Designing a nanobody against an acyl carrier protein

Our target is an acyl carrier protein from a Rhodospirillaceae bacterium: MATGTDHQPSPDTFAALYEVIGGFNKTGTVLTPGTRFSEDLNFDSLVVMEFVAEVEDRFDISVPLNLLPDIATIADFAVALEKIVAEDRR

We start from this nanobody, numbered sequentially along its chain: DVQLQASGGGSVQAGGSLRLSCVASQNIFDSYRVGWYRQVPGSQRERVALIRGEFTIYAGSVEGRFTISRDNAKNSIYLQMNNLKPEDSAVYYCRARGNPTYWGQGTQVTVSS

A model of the two together, with the target as the first chain:
Amino acid sequence: MATGTDHQPSPDTFAALYEVIGGFNKTGTVLTPGTRFSEDLNFDSLVVMEFVAEVEDRFDISVPLNLLPDIATIADFAVALEKIVAEDRR
Amino acid sequence: DVQLQASGGGSVQAGGSLRLSCVASQNIFDSYRVGWYRQVPGSQRERVALIRGEFTIYAGSVEGRFTISRDNAKNSIYLQMNNLKPEDSAVYYCRARGNPTYWGQGTQVTVSS
């Protein structure tokens, strides 16, 4: 049984991600932590990679490619992002 | 320390082509996220093209006209720029993103109408 507290991203991380996603959100889908990039936002693989590149530039980080297959929702990405920022300390 | 050297810029008329080159001093392009950025003076650098894993990603303004490629044997990446427009005029920089991130020196591209 996992607690939700060990991996809950901060509200600030979600707010930053929502701002970036807004530039790719053609349909105006309401963004929540459970929103799925493919199924809900209709991001294909290329758009996902464009979004990731924008996040990398905004946060001045590098997102390892081996993390992407495990990411389906905004919350998944927010968790990964916080880990990357903490490890990179950039 | 790794050094990136960009070259191949120059002046060309609209509709022309240029090919930029970026050479790394060490073999880093197989493990780093590599790409081209450009900057007009007084503006922030803009991402133009990126290789990330198996994907190539282009800014919308250059899609269909620019092609990024990599030659690992020469520790190089390239940007083929076709059908150039005056709006493409900028200093172009190559970048290898990782830990740490490296930037190349700029190479000027000037497109006359």

Every structure and binding outcome we discuss comes from a computer prediction, with nothing measured.

We begin with F29L+R97L, in the binder's CDR1 and CDR3. The starting design, our parent, has no reliable placement on the target, so we cannot say what either old residue touches. With these mutations, predicted affinity stays about where it was, and the placement remains uncertain.

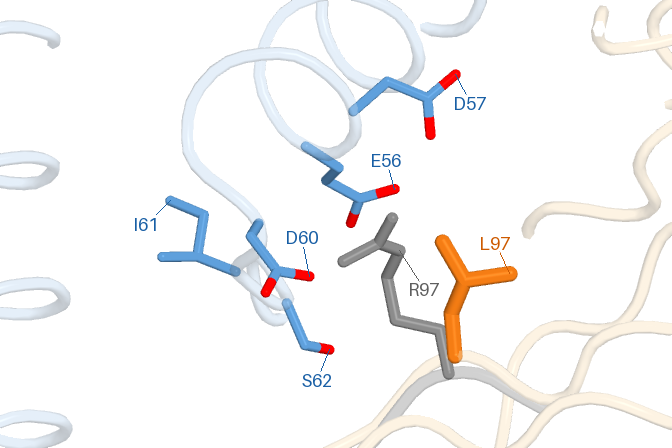
R97L near target E56, D57 and D60, with the old side chain gray, the new one orange and target residues blue. Only one of the repeated predictions is pictured each time, with dashes for its possible hydrogen bonds; the text goes by what most predictions agree on, which may be fewer bonds.

Next is F55Y, adding a hydroxyl to a CDR2 ring with no known partners. The predicted call: no real difference. The hydroxyl alone does not settle the binder into place.

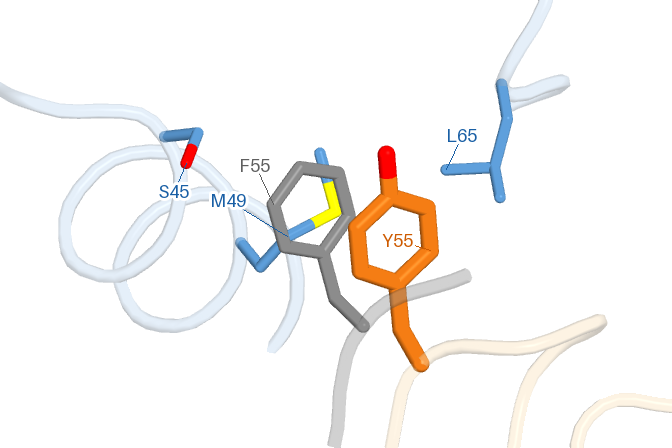
F55Y, with target S45, M49 and L65.

R33I+G98L puts hydrophobic side chains into CDR1 and CDR3, where we again have no contacts to go on. Predicted affinity stays much the same, and no dependable binding mode emerges.

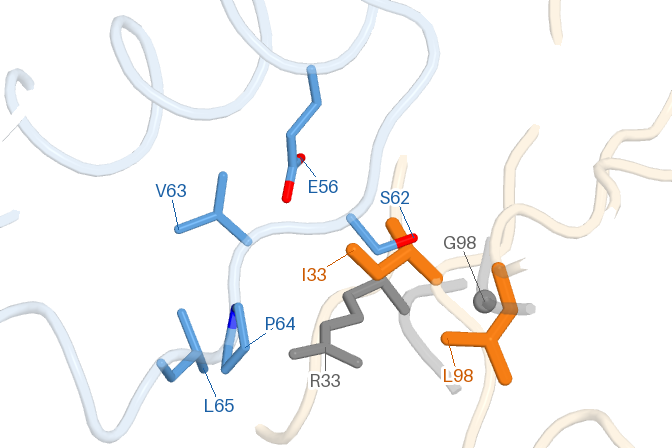
R33I+G98L, with target E56, S62, V63 and L65.

G98D gives that same unplaced glycine an acidic side chain. Against the parent, this mutant roughly ties on predicted affinity. The model still cannot position it.

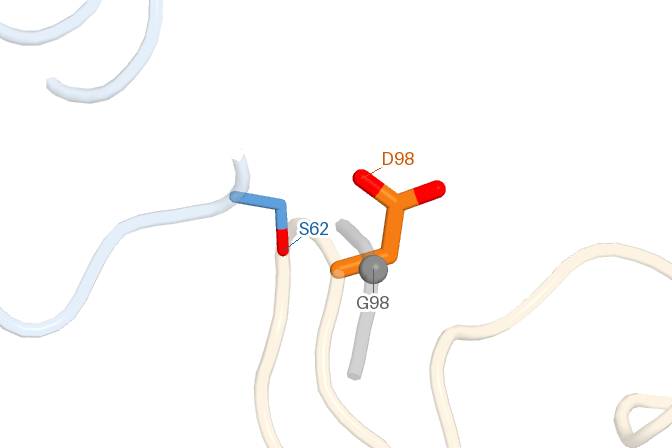
G98D, with target S62.

Now consider R33K+R97G, which replaces two arginines whose partners are unknown. Predicted binding holds about level, with no clear docking, and we keep the starting design.

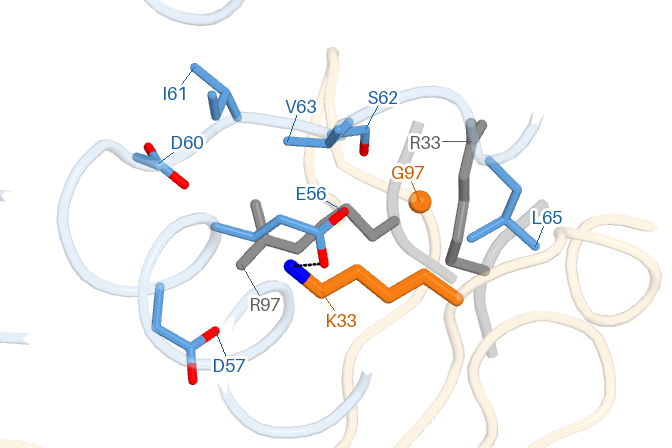
R33K+R97G, with target E56, D57, D60 and S62.

F55I+R97Q exchanges a ring and a positive charge, neither with established contacts. Here the predicted affinity falls. Since neither parent nor mutant docks convincingly, contacts cannot tell us why.

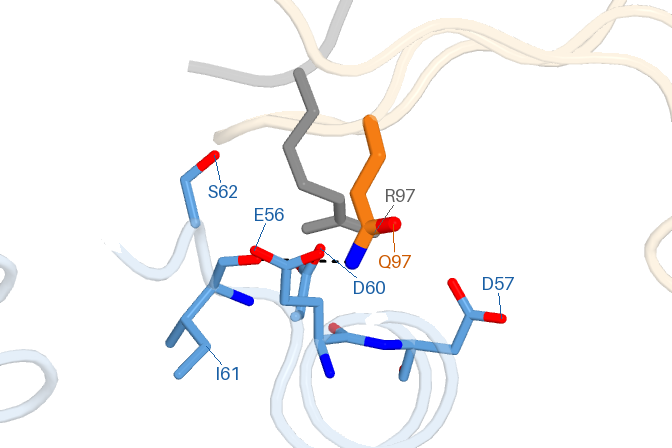
R97Q, with target E56, D57, D60 and S62.

R33K+F55Y combines two mutations we have met, still on a parent without defined contacts. The predicted call: far better, and this becomes the parent. We now have a definite interface. The binder's K33 forms a salt bridge with target E56, hydrogen bonds to S62 and the backbone of V63, and rests against L65. Its Y55 lies on the target's helical S45, L46 and M49.

Why this pair? F55Y alone made little difference, and R33K previously came with the loss of R97, which here pairs with target D57 and D60. The two mutations may cooperate, or the earlier loss may have masked the lysine's benefit.

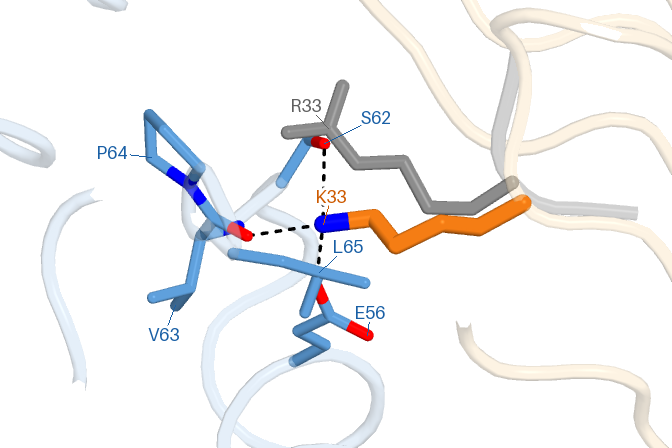
R33K, with target E56, S62, V63 and L65.

R95F+G98R changes CDR3, where R95 forms salt bridges with target D57 and D60, and G98 grazes S62. Predicted affinity goes down sharply, and the placement becomes unreliable. Phenylalanine cannot pair with those acids, and arginine at 98 may crowd the target, but we cannot separate the two effects.

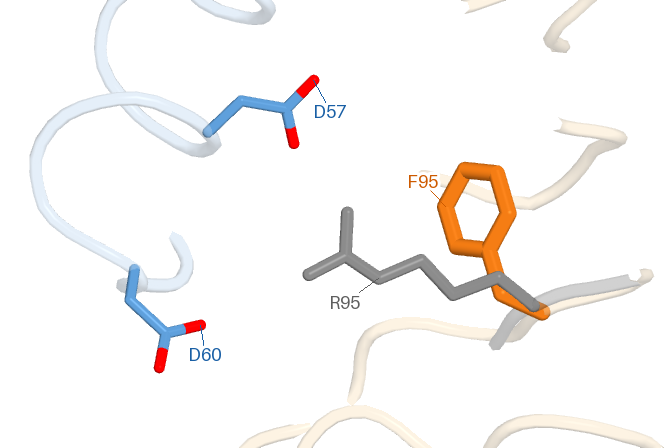
R95F, with the mutant laid onto the parent's pose beside target D57 and D60.

L50F enlarges a CDR2 residue that only brushes target A53. Against the parent, it loses heavily on predicted affinity and no longer docks clearly. A light contact need not mean spare room: the ring may not fit against the helix.

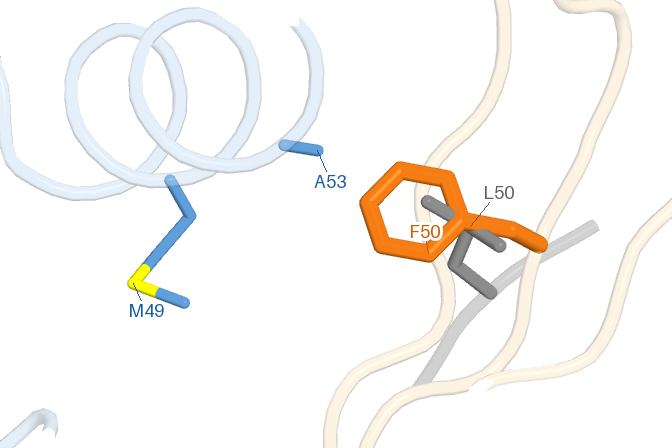
L50F, with target M49 and A53.

Take L50V+I57V, which shortens both that leucine by target A53 and an isoleucine resting on target M49 and E50. Predicted binding worsens greatly, leaving no trustworthy pose. Smaller side chains may leave gaps, although either mutation could be responsible. Together with L50F, this suggests a close fit at position 50.

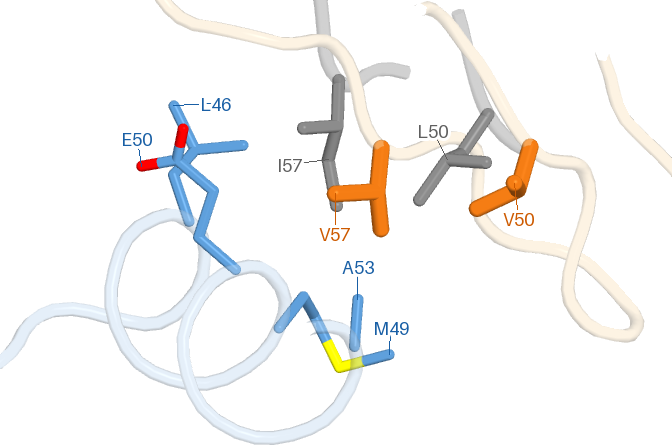
L50V+I57V, with target M49, E50 and A53.

G53E adds an acid in CDR2, where the glycine just reaches target L65. With this mutation, predicted affinity falls and the pose becomes uncertain. A carboxylate is probably a poor neighbor for leucine on an acidic target, and the loop may also need glycine's flexibility.

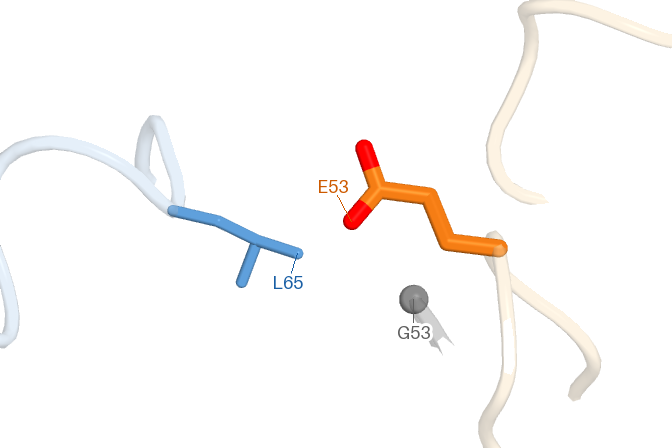
G53E, with target L65.

T56D+I57L alters two CDR2 neighbors: T56 skims target L46, while I57 sits on M49 and E50. The predicted call: worse, with no dependable placement. Either the charge near a hydrophobic patch or leucine's different branching could disturb the fit.

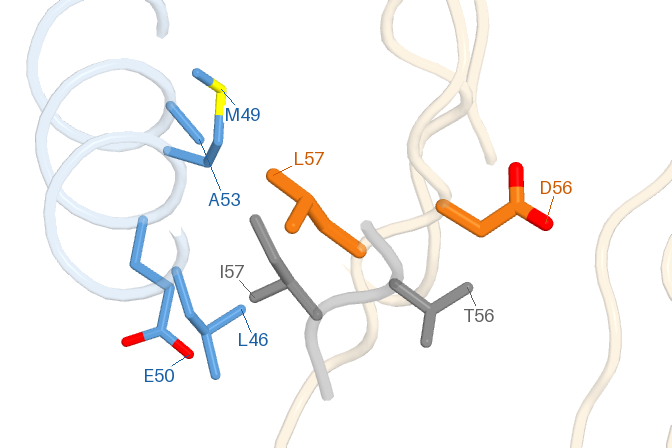
T56D+I57L, with target L46, M49 and E50.

Y55G+R95Y replaces the tyrosine covering target S45, L46 and M49, and the arginine paired with D57 and D60. Predicted affinity goes down steeply, and the defined interface disappears. Ring packing and charge pairing are removed together, so both losses may contribute.

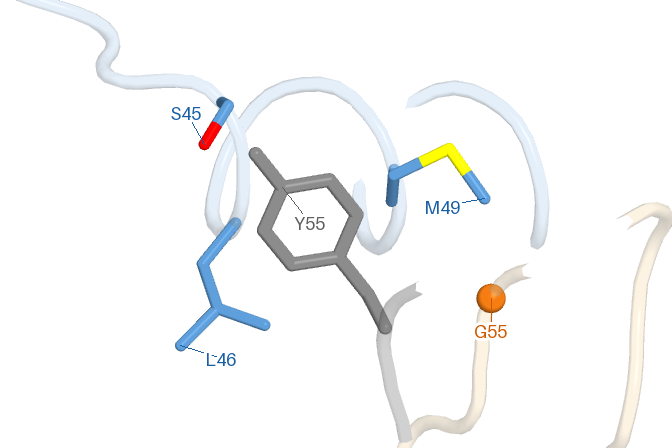
Y55G, with target S45, L46 and M49.

Y55V+R97N changes that same tyrosine along with R97. This arginine forms salt bridges with target D57 and D60, lies against E56, I61 and S62, and hydrogen bonds to the backbone of I61. Against the parent, the mutant loses badly on predicted affinity and has no settled position. Valine offers less surface, and asparagine lacks arginine's reach and charge; either could explain the drop.

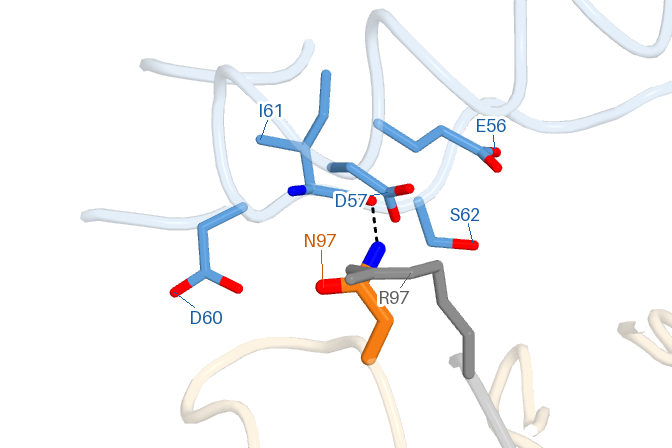
R97N, with target D57, D60, I61 and S62.

Now R52I, which replaces a CDR2 arginine that forms a salt bridge with target E56. Predicted binding improves greatly, and we have a new parent. I52 nestles against target M49, V52 and L65. This hydrophobic patch probably rewards a nonpolar side chain more than a salt bridge to E56, which K33 already serves.

Other contacts shift too. The binder's R97 gains a hydrogen bond to the backbone of target E56 and packing against D60. Meanwhile, R95 loses its salt bridge to D60, K33 its packing against S62, and framework R47 its packing against D57.

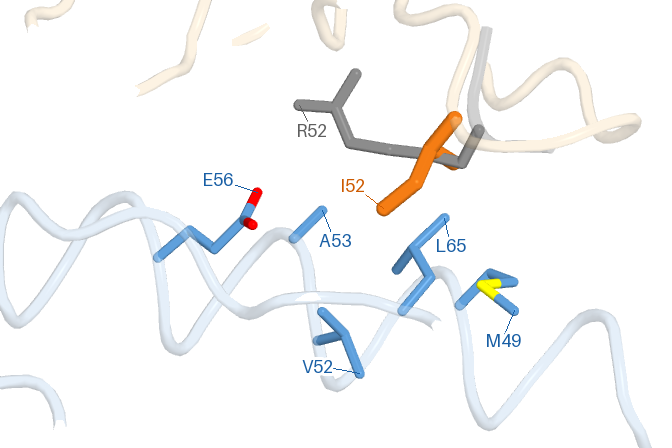
R52I, with target M49, V52, E56 and L65.

E54G+T101S changes binder residues in CDR2 and CDR3 that make no lasting contact with the target. With this pair, predicted affinity rises, and we carry both forward. Neither new residue makes a steady contact either. R95 switches its salt bridge from target D57 to D60, and R97 gives up its packing against D60, but these shifts do not clearly explain the gain. Removing a negative charge may help near an acidic target, though neither mutation is tested alone.

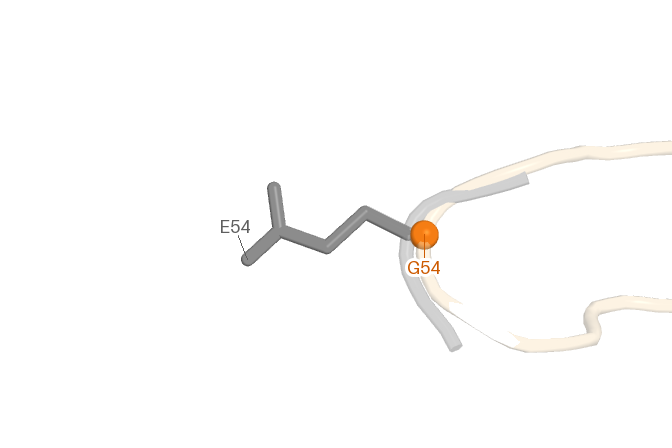
E54G, with no target residue close enough to be drawn.

That makes our best design R33K+R52I+E54G+F55Y+T101S, predicted to bind far better than the start, with a confidently modelled interface: DVQLQASGGGSVQAGGSLRLSCVASQNIFDSYKVGWYRQVPGSQRERVALIIGGYTIYAGSVEGRFTISRDNAKNSIYLQMNNLKPEDSAVYYCRARGNPSYWGQGTQVTVSS

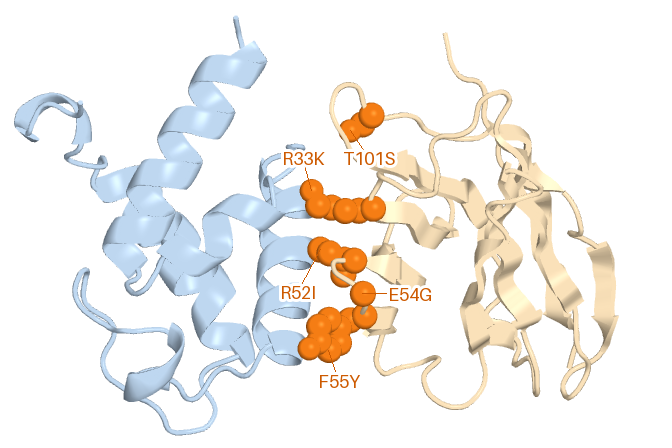
The final complex, with the target pale blue, the binder pale orange and side chains that differ from the start as orange spheres.

So what does this target want? On its hydrophobic side, the predictions favor isoleucine at binder position 52 against M49, V52 and L65, and tyrosine at 55 over S45, L46 and M49. They also favor keeping the binder's L50, along with I57, which rests on target E50.

On its acidic side, they favor long, positive side chains: the binder's K33 at E56, R97 at D57 and D60, and R95 at D60. The framework contributes too, with R47 pairing with target E54 and D57, and Y37 hydrogen bonding to D57, though neither is varied here.

The predictions argue against a ring at binder position 50 and a glutamate at 53. With less certainty, because the mutations come in pairs, they discourage shrinking L50 or Y55, altering T56 or I57, and removing R95 or R97. And even on this acidic target, an arginine is not always the favored choice: beside the hydrophobic patch, isoleucine is predicted to do far better.